Changing a nanobody against a BrnT family toxin

The target is a BrnT family toxin from Sessilibacter corallicola: MSVEDLEFEWDEDKNTVNIFKHGIDFWDAIYIWSDPIRQERYDIEHSNSNEDRWQTIGVSRFGVLMVVYTDKVNFEESDIRIISARKAESHEVKQYQTMTYSNGAML

The starting nanobody, numbered sequentially along its chain: QVQLVESGGGLVQAGDSLRLSCAASGRTSSLAAMAWFRQAPGKEREFVAAINARYGSTYYADSVRGRFTISKDNAKNTVNLRMNSLKSEDTAIYYCAASTQFSSGLIGLPSFYQYWGQGTQVTVSS

The predicted pose of the binder on its target:
Amino acid sequence: MSVEDLEFEWDEDKNTVNIFKHGIDFWDAIYIWSDPIRQERYDIEHSNSNEDRWQTIGVSRFGVLMVVYTDKVNFEESDIRIISARKAESHEVKQYQTMTYSNGAML
Amino acid sequence: QVQLVESGGGLVQAGDSLRLSCAASGRTSSLAAMAWFRQAPGKEREFVAAINARYGSTYYADSVRGRFTISKDNAKNTVNLRMNSLKSEDTAIYYCAASTQFSSGLIGLPSFYQYWGQGTQVTVSS
Repeated sequence: MSVEDLEFEWDEDKNTVNIFKHGIDFWDAIYIWSDPIRQERYDIEHSNSNEDRWQTIGVSRFGVLMVVYTDKVNFEESDIRIISARKAESHEVKQYQTMTYSNGAML
Repeated sequence: QVQLVESGGGLVQAGDSLRLSCAASGRTSSLAAMAWFRQAPGKEREFVAAINARYGSTYYADSVRGRFTISKDNAKNTVNLRMNSLKSEDTAIYYCAASTQFSSGLIGLPSFYQYWGQGTQVTVSS
């Protein structure tokens, strides 16, 4: 599934803060959904009965990003709501490159 | 929080086809990967096939590629394994497994999966 197949949304004020804090515009972050080896994990700490939150890692034209998102935020309007986006840290880039992104170092 | 129940096992002849099903219940929206593993007597559990539960990409062990097909029925939260051209070496208990994570480098490892079914026996006679 690629960017063309999905509807994205976000809070514009949060995007402004994200650009200030991390240097990443959510408009650029959505393209990791076109990465065929994009990896993800369920964010059990920040998920609840009303919201499934996910952490995903994939490559963009600006390098490997880590993106936090929710799906099914509003089934009438969008598929994915972007919460935050940043460049991946070196250990996350290594996990991405070896396709071993996970909730723990159990492997 | 997630329960998995396999069905469809049985005794068949070499060359036959068989379809296994795995029904998932509970908090299935947290699942990112579902897979089949199998265990023959005296052997370790081995990876058979996996599917990205959210986006549908599929992965197969070399020993079953081209013969087995994993698929997901989105409406029923059911994952199926269609097994064609069965051989005696496919005889095993087949286990359904599910994970809250998706990483294609880890999907072949049993430790990657948090939820497991009870298993269903497949016996292929010559």

All structures and binding effects here are computed, not measured.

Round 1 is L31R in CDR1, where the leucine only grazes target W54. The change is expected to lower affinity sharply. No reliable pose emerges, so contacts cannot explain the drop, though a long, charged side chain may be hard to fit here.

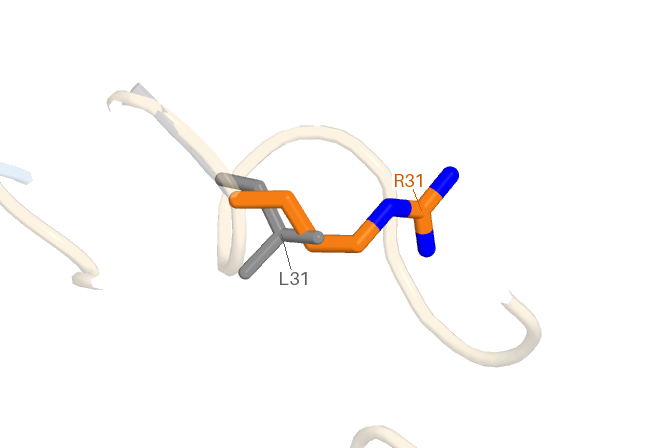
L31R laid onto the earlier pose, with no target residue near enough to draw; close-ups show old side chains in gray, new in orange and target residues in blue. These views use one predicted model apiece and draw its polar contacts as dashes; the text follows the consensus of the predictions, so the two can differ.

Round 2 is Q101E in CDR3. The glutamine rests against target R41, S102 and N103 and hydrogen bonds to the backbone of the last. Following Q101E, the binder is predicted to bind about as tightly as before, and the change is dropped. Glutamate keeps only the R41 packing and forms no salt bridge with it.

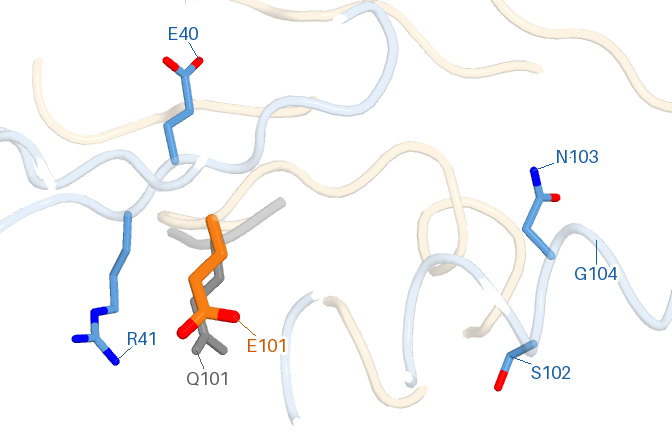
Q101E with target R41, S102 and N103.

Round 3 pairs Y55F in CDR2 with S103N in CDR3. The tyrosine touches target M1, while the serine lies against target Q39 and T100 and hydrogen bonds to the Y101 backbone. With both in place, the binder is predicted to outperform the start, and both carry forward. Phenylalanine settles among target L6, W33, R38 and I80, and asparagine hydrogen bonds to target Q39 and packs against it and M99, although binder G105 and L106 lose contacts. Shedding the hydroxyl may let the ring enter a largely hydrophobic pocket, but neither change can be credited alone.

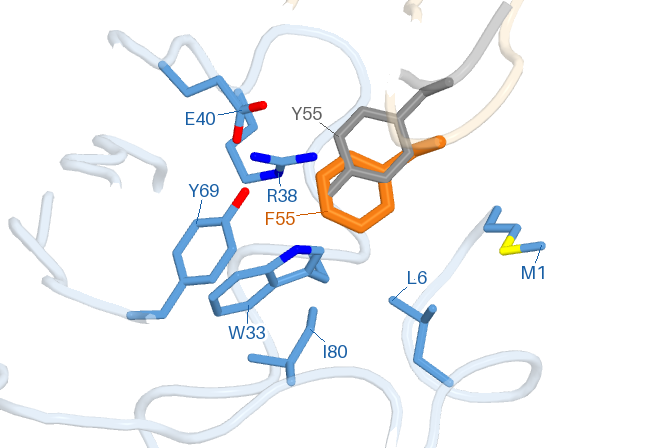
Y55F with target M1, L6, W33, R38 and I80.

Round 4 is L106Q in CDR3, where the leucine now leans on target M99. This variant is predicted to bind more strongly, and it becomes the best design so far. Glutamine hydrogen bonds to the M99 backbone, something leucine's side chain cannot do, which may account for the gain.

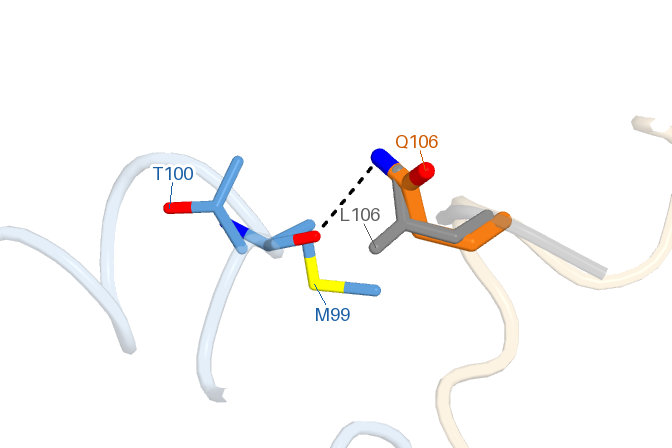
L106Q with target M99 and T100.

Round 5 is G105R, replacing a CDR3 glycine that just brushes target M99. The change is expected to lower affinity. Arginine does pack against M99, so the contacts leave the loss unexplained. Perhaps the loop needs glycine's backbone freedom.

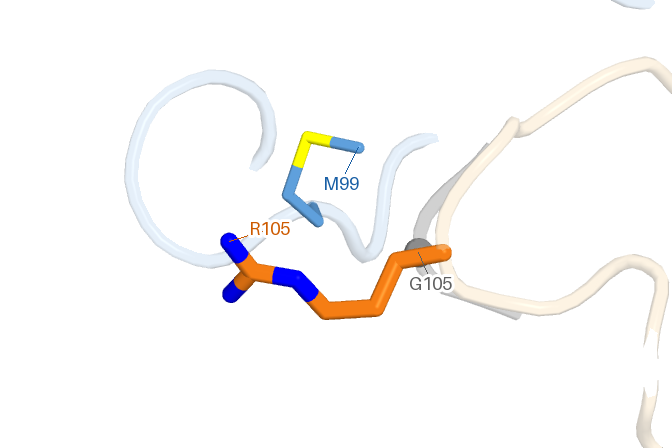
G105R with target M99.

Round 6 is N103F. The binder's asparagine packs against target Q39 and M99, hydrogen bonding to the Q39 side chain and the M99 backbone. Following N103F, the binder is predicted to hold the target less tightly. The ring contacts target Q39, R41 and M99 but can make neither hydrogen bond. The pose also moves, and binder R54 loses its salt bridge to target E40, suggesting that the ring is too bulky.

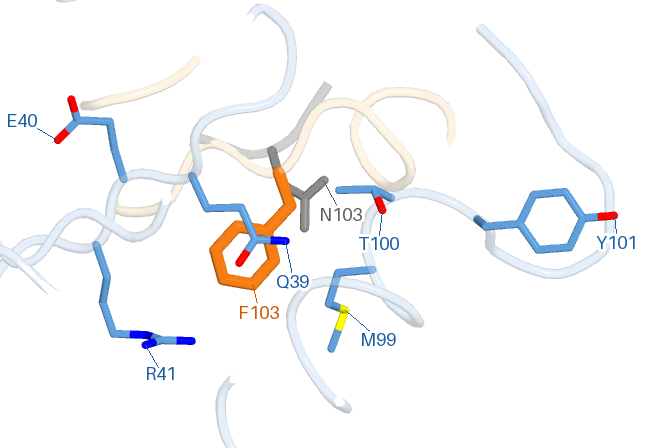
N103F with target Q39, R41 and M99.

Round 7 is F102S in CDR3, where the phenylalanine makes a backbone-to-backbone hydrogen bond with target E40. With F102S in place, the binder is predicted to underperform the best design so far. That bond survives, though binder Q101 comes away from target R41. The ring may help hold the loop in shape.

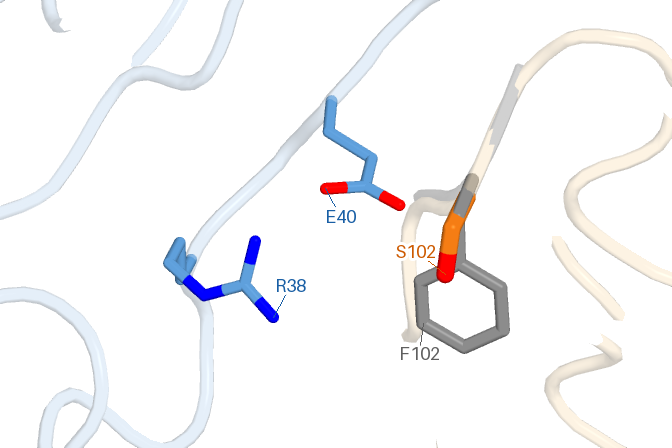
F102S with target R38 and E40.

Round 8 is N103W, again replacing the asparagine that hydrogen bonds to target Q39 and the M99 backbone. This variant is expected to bind much less strongly. Tryptophan lies against target Q39, Q95 and M99, but both hydrogen bonds go and the pose shifts. As with phenylalanine, bulk seems a poor substitute for a compact polar group.

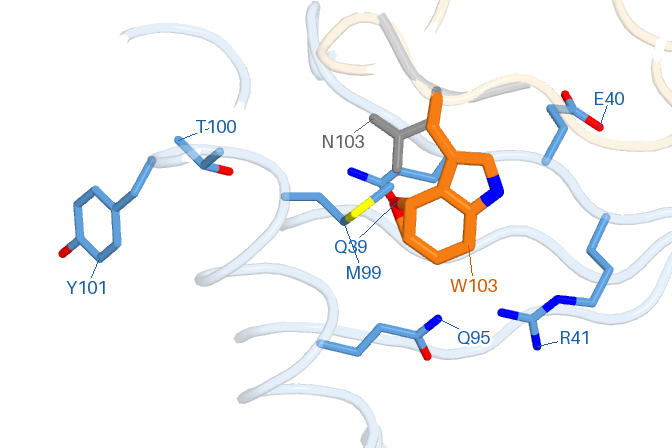
N103W with target Q39, Q95 and M99.

Round 9 is S104L in CDR3, where the serine has only glancing contact with target P36, I37 and M99. The change is expected to reduce affinity. Leucine merely skims target P36, I37 and L107, while binder R54 loses its salt bridge to target E40 and binder N103 its hydrogen bond to target Q39. The larger side chain may disturb the fit without offering anything in return.

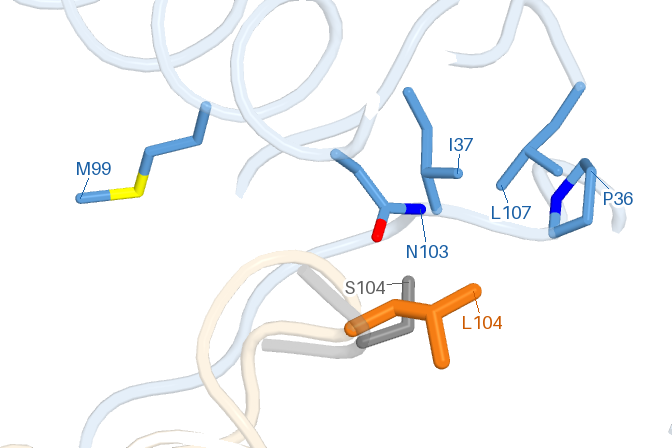
S104L with target P36, I37, M99 and L107.

Round 10 is Q101S. At this stage the glutamine touches target R41, S102 and M106. Following Q101S, the binder is predicted to bind more tightly, and the change is kept. Serine still meets R41 and S102 and hydrogen bonds to the backbone of target N103. Binder T100 gains a hydrogen bond to that same residue, and binder N103 gains one to the target's Y101 backbone, although binder Q106 loses its bond to target M99. A short polar side chain may let the loop seat better than the longer glutamine or glutamate does.

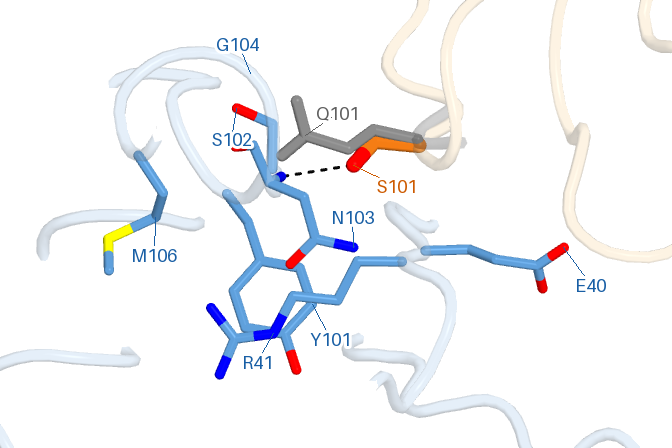
Q101S with target R41, S102, N103 and M106.

Round 11 is S29T in CDR1, where the serine hydrogen bonds to target D52. With S29T in place, the binder is predicted to roughly match the best design so far, which stays unchanged. Threonine makes the same bond, so the hydroxyl is likely what counts.

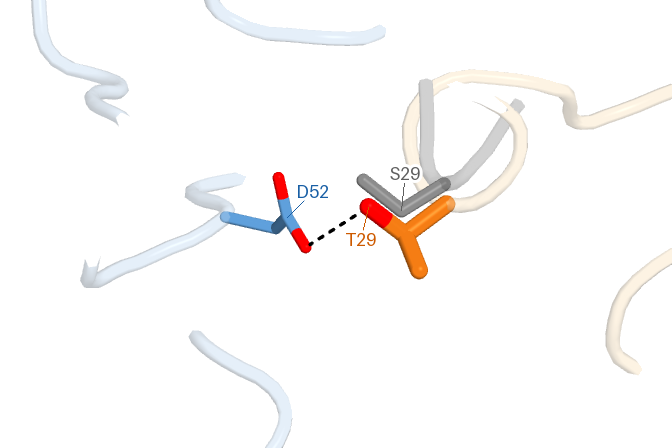
S29T with target D52.

Round 12 combines F55Y and N103S, restoring both starting residues. The phenylalanine sits among target M1, L6, R38 and I80, and the asparagine hydrogen bonds to target Q39 and the backbones of M99 and Y101. This variant is predicted to bind far less strongly. Tyrosine touches only M1, and serine keeps just the M99 bond and some packing on Q39. This agrees with round 3, but again does not separate the two positions.

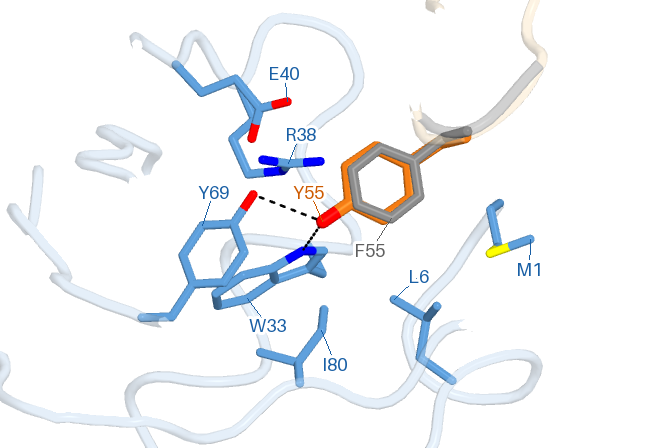
F55Y with target M1, L6, R38 and I80.

Round 13 is S30A in CDR1, where the serine rests on target Y42. The change is expected to leave affinity essentially intact, and it is not kept. Alanine rests on Y42 too, so this contact appears not to need a hydroxyl.

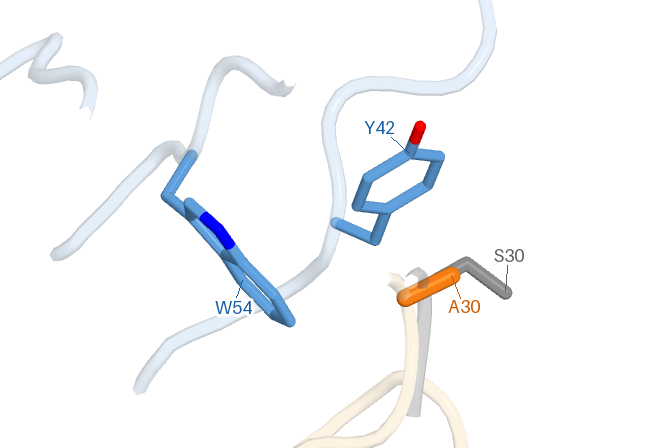
S30A with target Y42 and W54.

Round 14 is R54Y in CDR2. The arginine forms salt bridges with target E40 and D71, packs against target W54 and hydrogen bonds to target Y69. Following R54Y, the binder is predicted to bind far less tightly. The model finds no trustworthy pose, plausibly because a neutral ring cannot pair with two acidic side chains as arginine does.

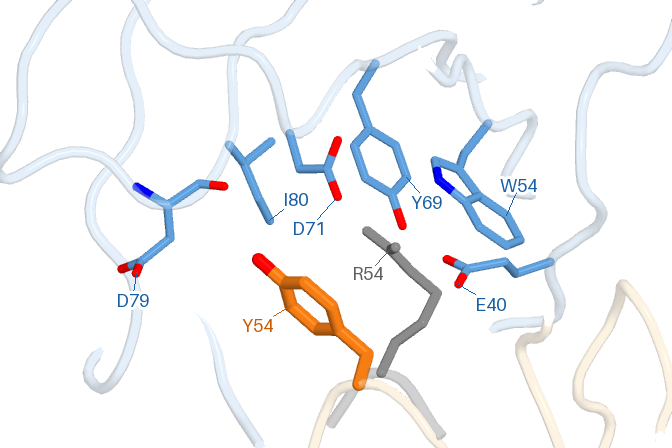
R54Y laid onto the earlier pose, with target E40, W54, Y69 and D71.

Round 15 is F102Y, at the residue whose backbone pairs with target E40. With F102Y in place, the binder is predicted to be about level with the best design so far, and phenylalanine stays. The backbone bond persists. Since serine also kept that bond yet fared worse, the aromatic ring seems to contribute something the contacts do not show.

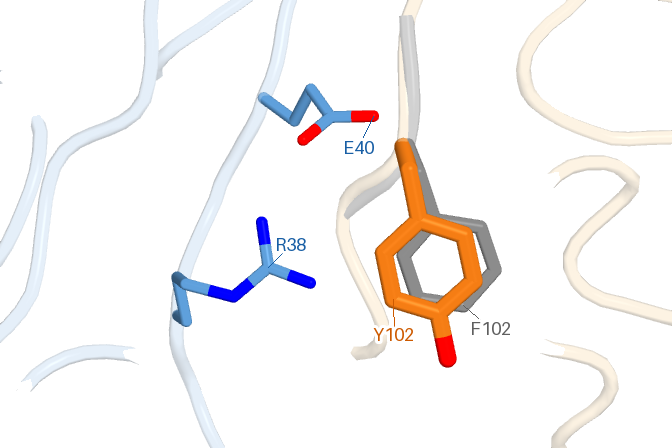
F102Y with target R38 and E40.

Round 16 combines F55D and F102Q. Binder F55 packs among target M1, L6, R38 and I80, and binder F102 has its backbone bond to target E40. This variant is expected to bind much more weakly. It has no dependable pose. Putting a charge in a greasy pocket and removing the ring at 102 could both hurt, and their shares are unknown.

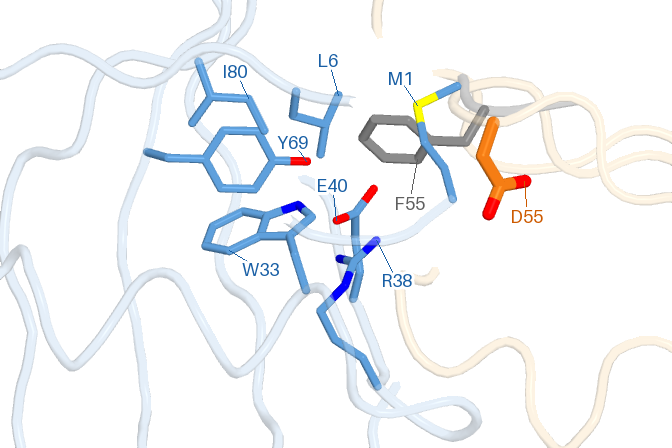
F55D laid onto the earlier pose, with target M1, L6, R38 and I80.

Round 17 is T100W in CDR3. The threonine pairs its backbone with that of target Y42 and hydrogen bonds to target N103. The change is expected to lower affinity. Tryptophan keeps the backbone pairing and adds packing against target Y42, I44 and M106, but gives up the bond to N103. The extra surface apparently does not make up for losing a small, well-placed polar group.

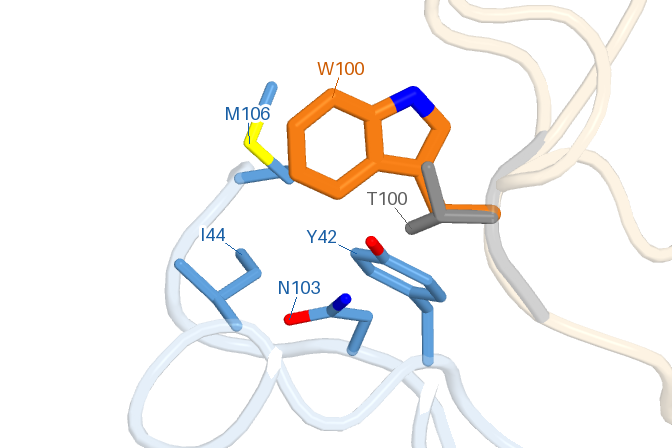
T100W with target Y42, I44, N103 and M106.

The best design overall comes from round 10 and carries Y55F, Q101S, S103N and L106Q. It is predicted to bind far better than the start, with a confidently modelled interface.

Its sequence is: QVQLVESGGGLVQAGDSLRLSCAASGRTSSLAAMAWFRQAPGKEREFVAAINARFGSTYYADSVRGRFTISKDNAKNTVNLRMNSLKSEDTAIYYCAASTSFNSGQIGLPSFYQYWGQGTQVTVSS

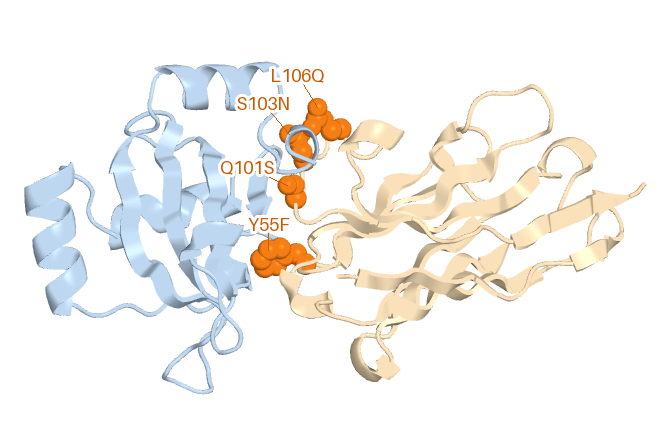
The final complex, with the target in pale blue, the binder in pale orange and side chains that differ from the start as orange spheres.

For this target, the predictions favor arginine at binder position 54, bridging target E40 and D71. They also favor phenylalanine at 55, in the pocket around target L6 and I80, together with asparagine at 103, bonding to target Q39 and nearby backbone. Those two were only shown to help as a pair.

In CDR3, the backbones of 100 and 102 pair with target Y42 and E40. The preferred side chains are small and polar at 100 and 101 (threonine and serine) and aromatic at 102. Glutamine at 106 helped when introduced, though its hydrogen bond is absent from the final model. In CDR1, serine or threonine at 29 serves target D52, and serine or alanine at 30 suits target Y42.

The predictions argue against arginine at 31 or 105, tyrosine at 54, serine at 102 and bulky side chains at 100, 103 or 104. Along this CDR3, preserving hydrogen bonds appears to be worth more than adding bulk.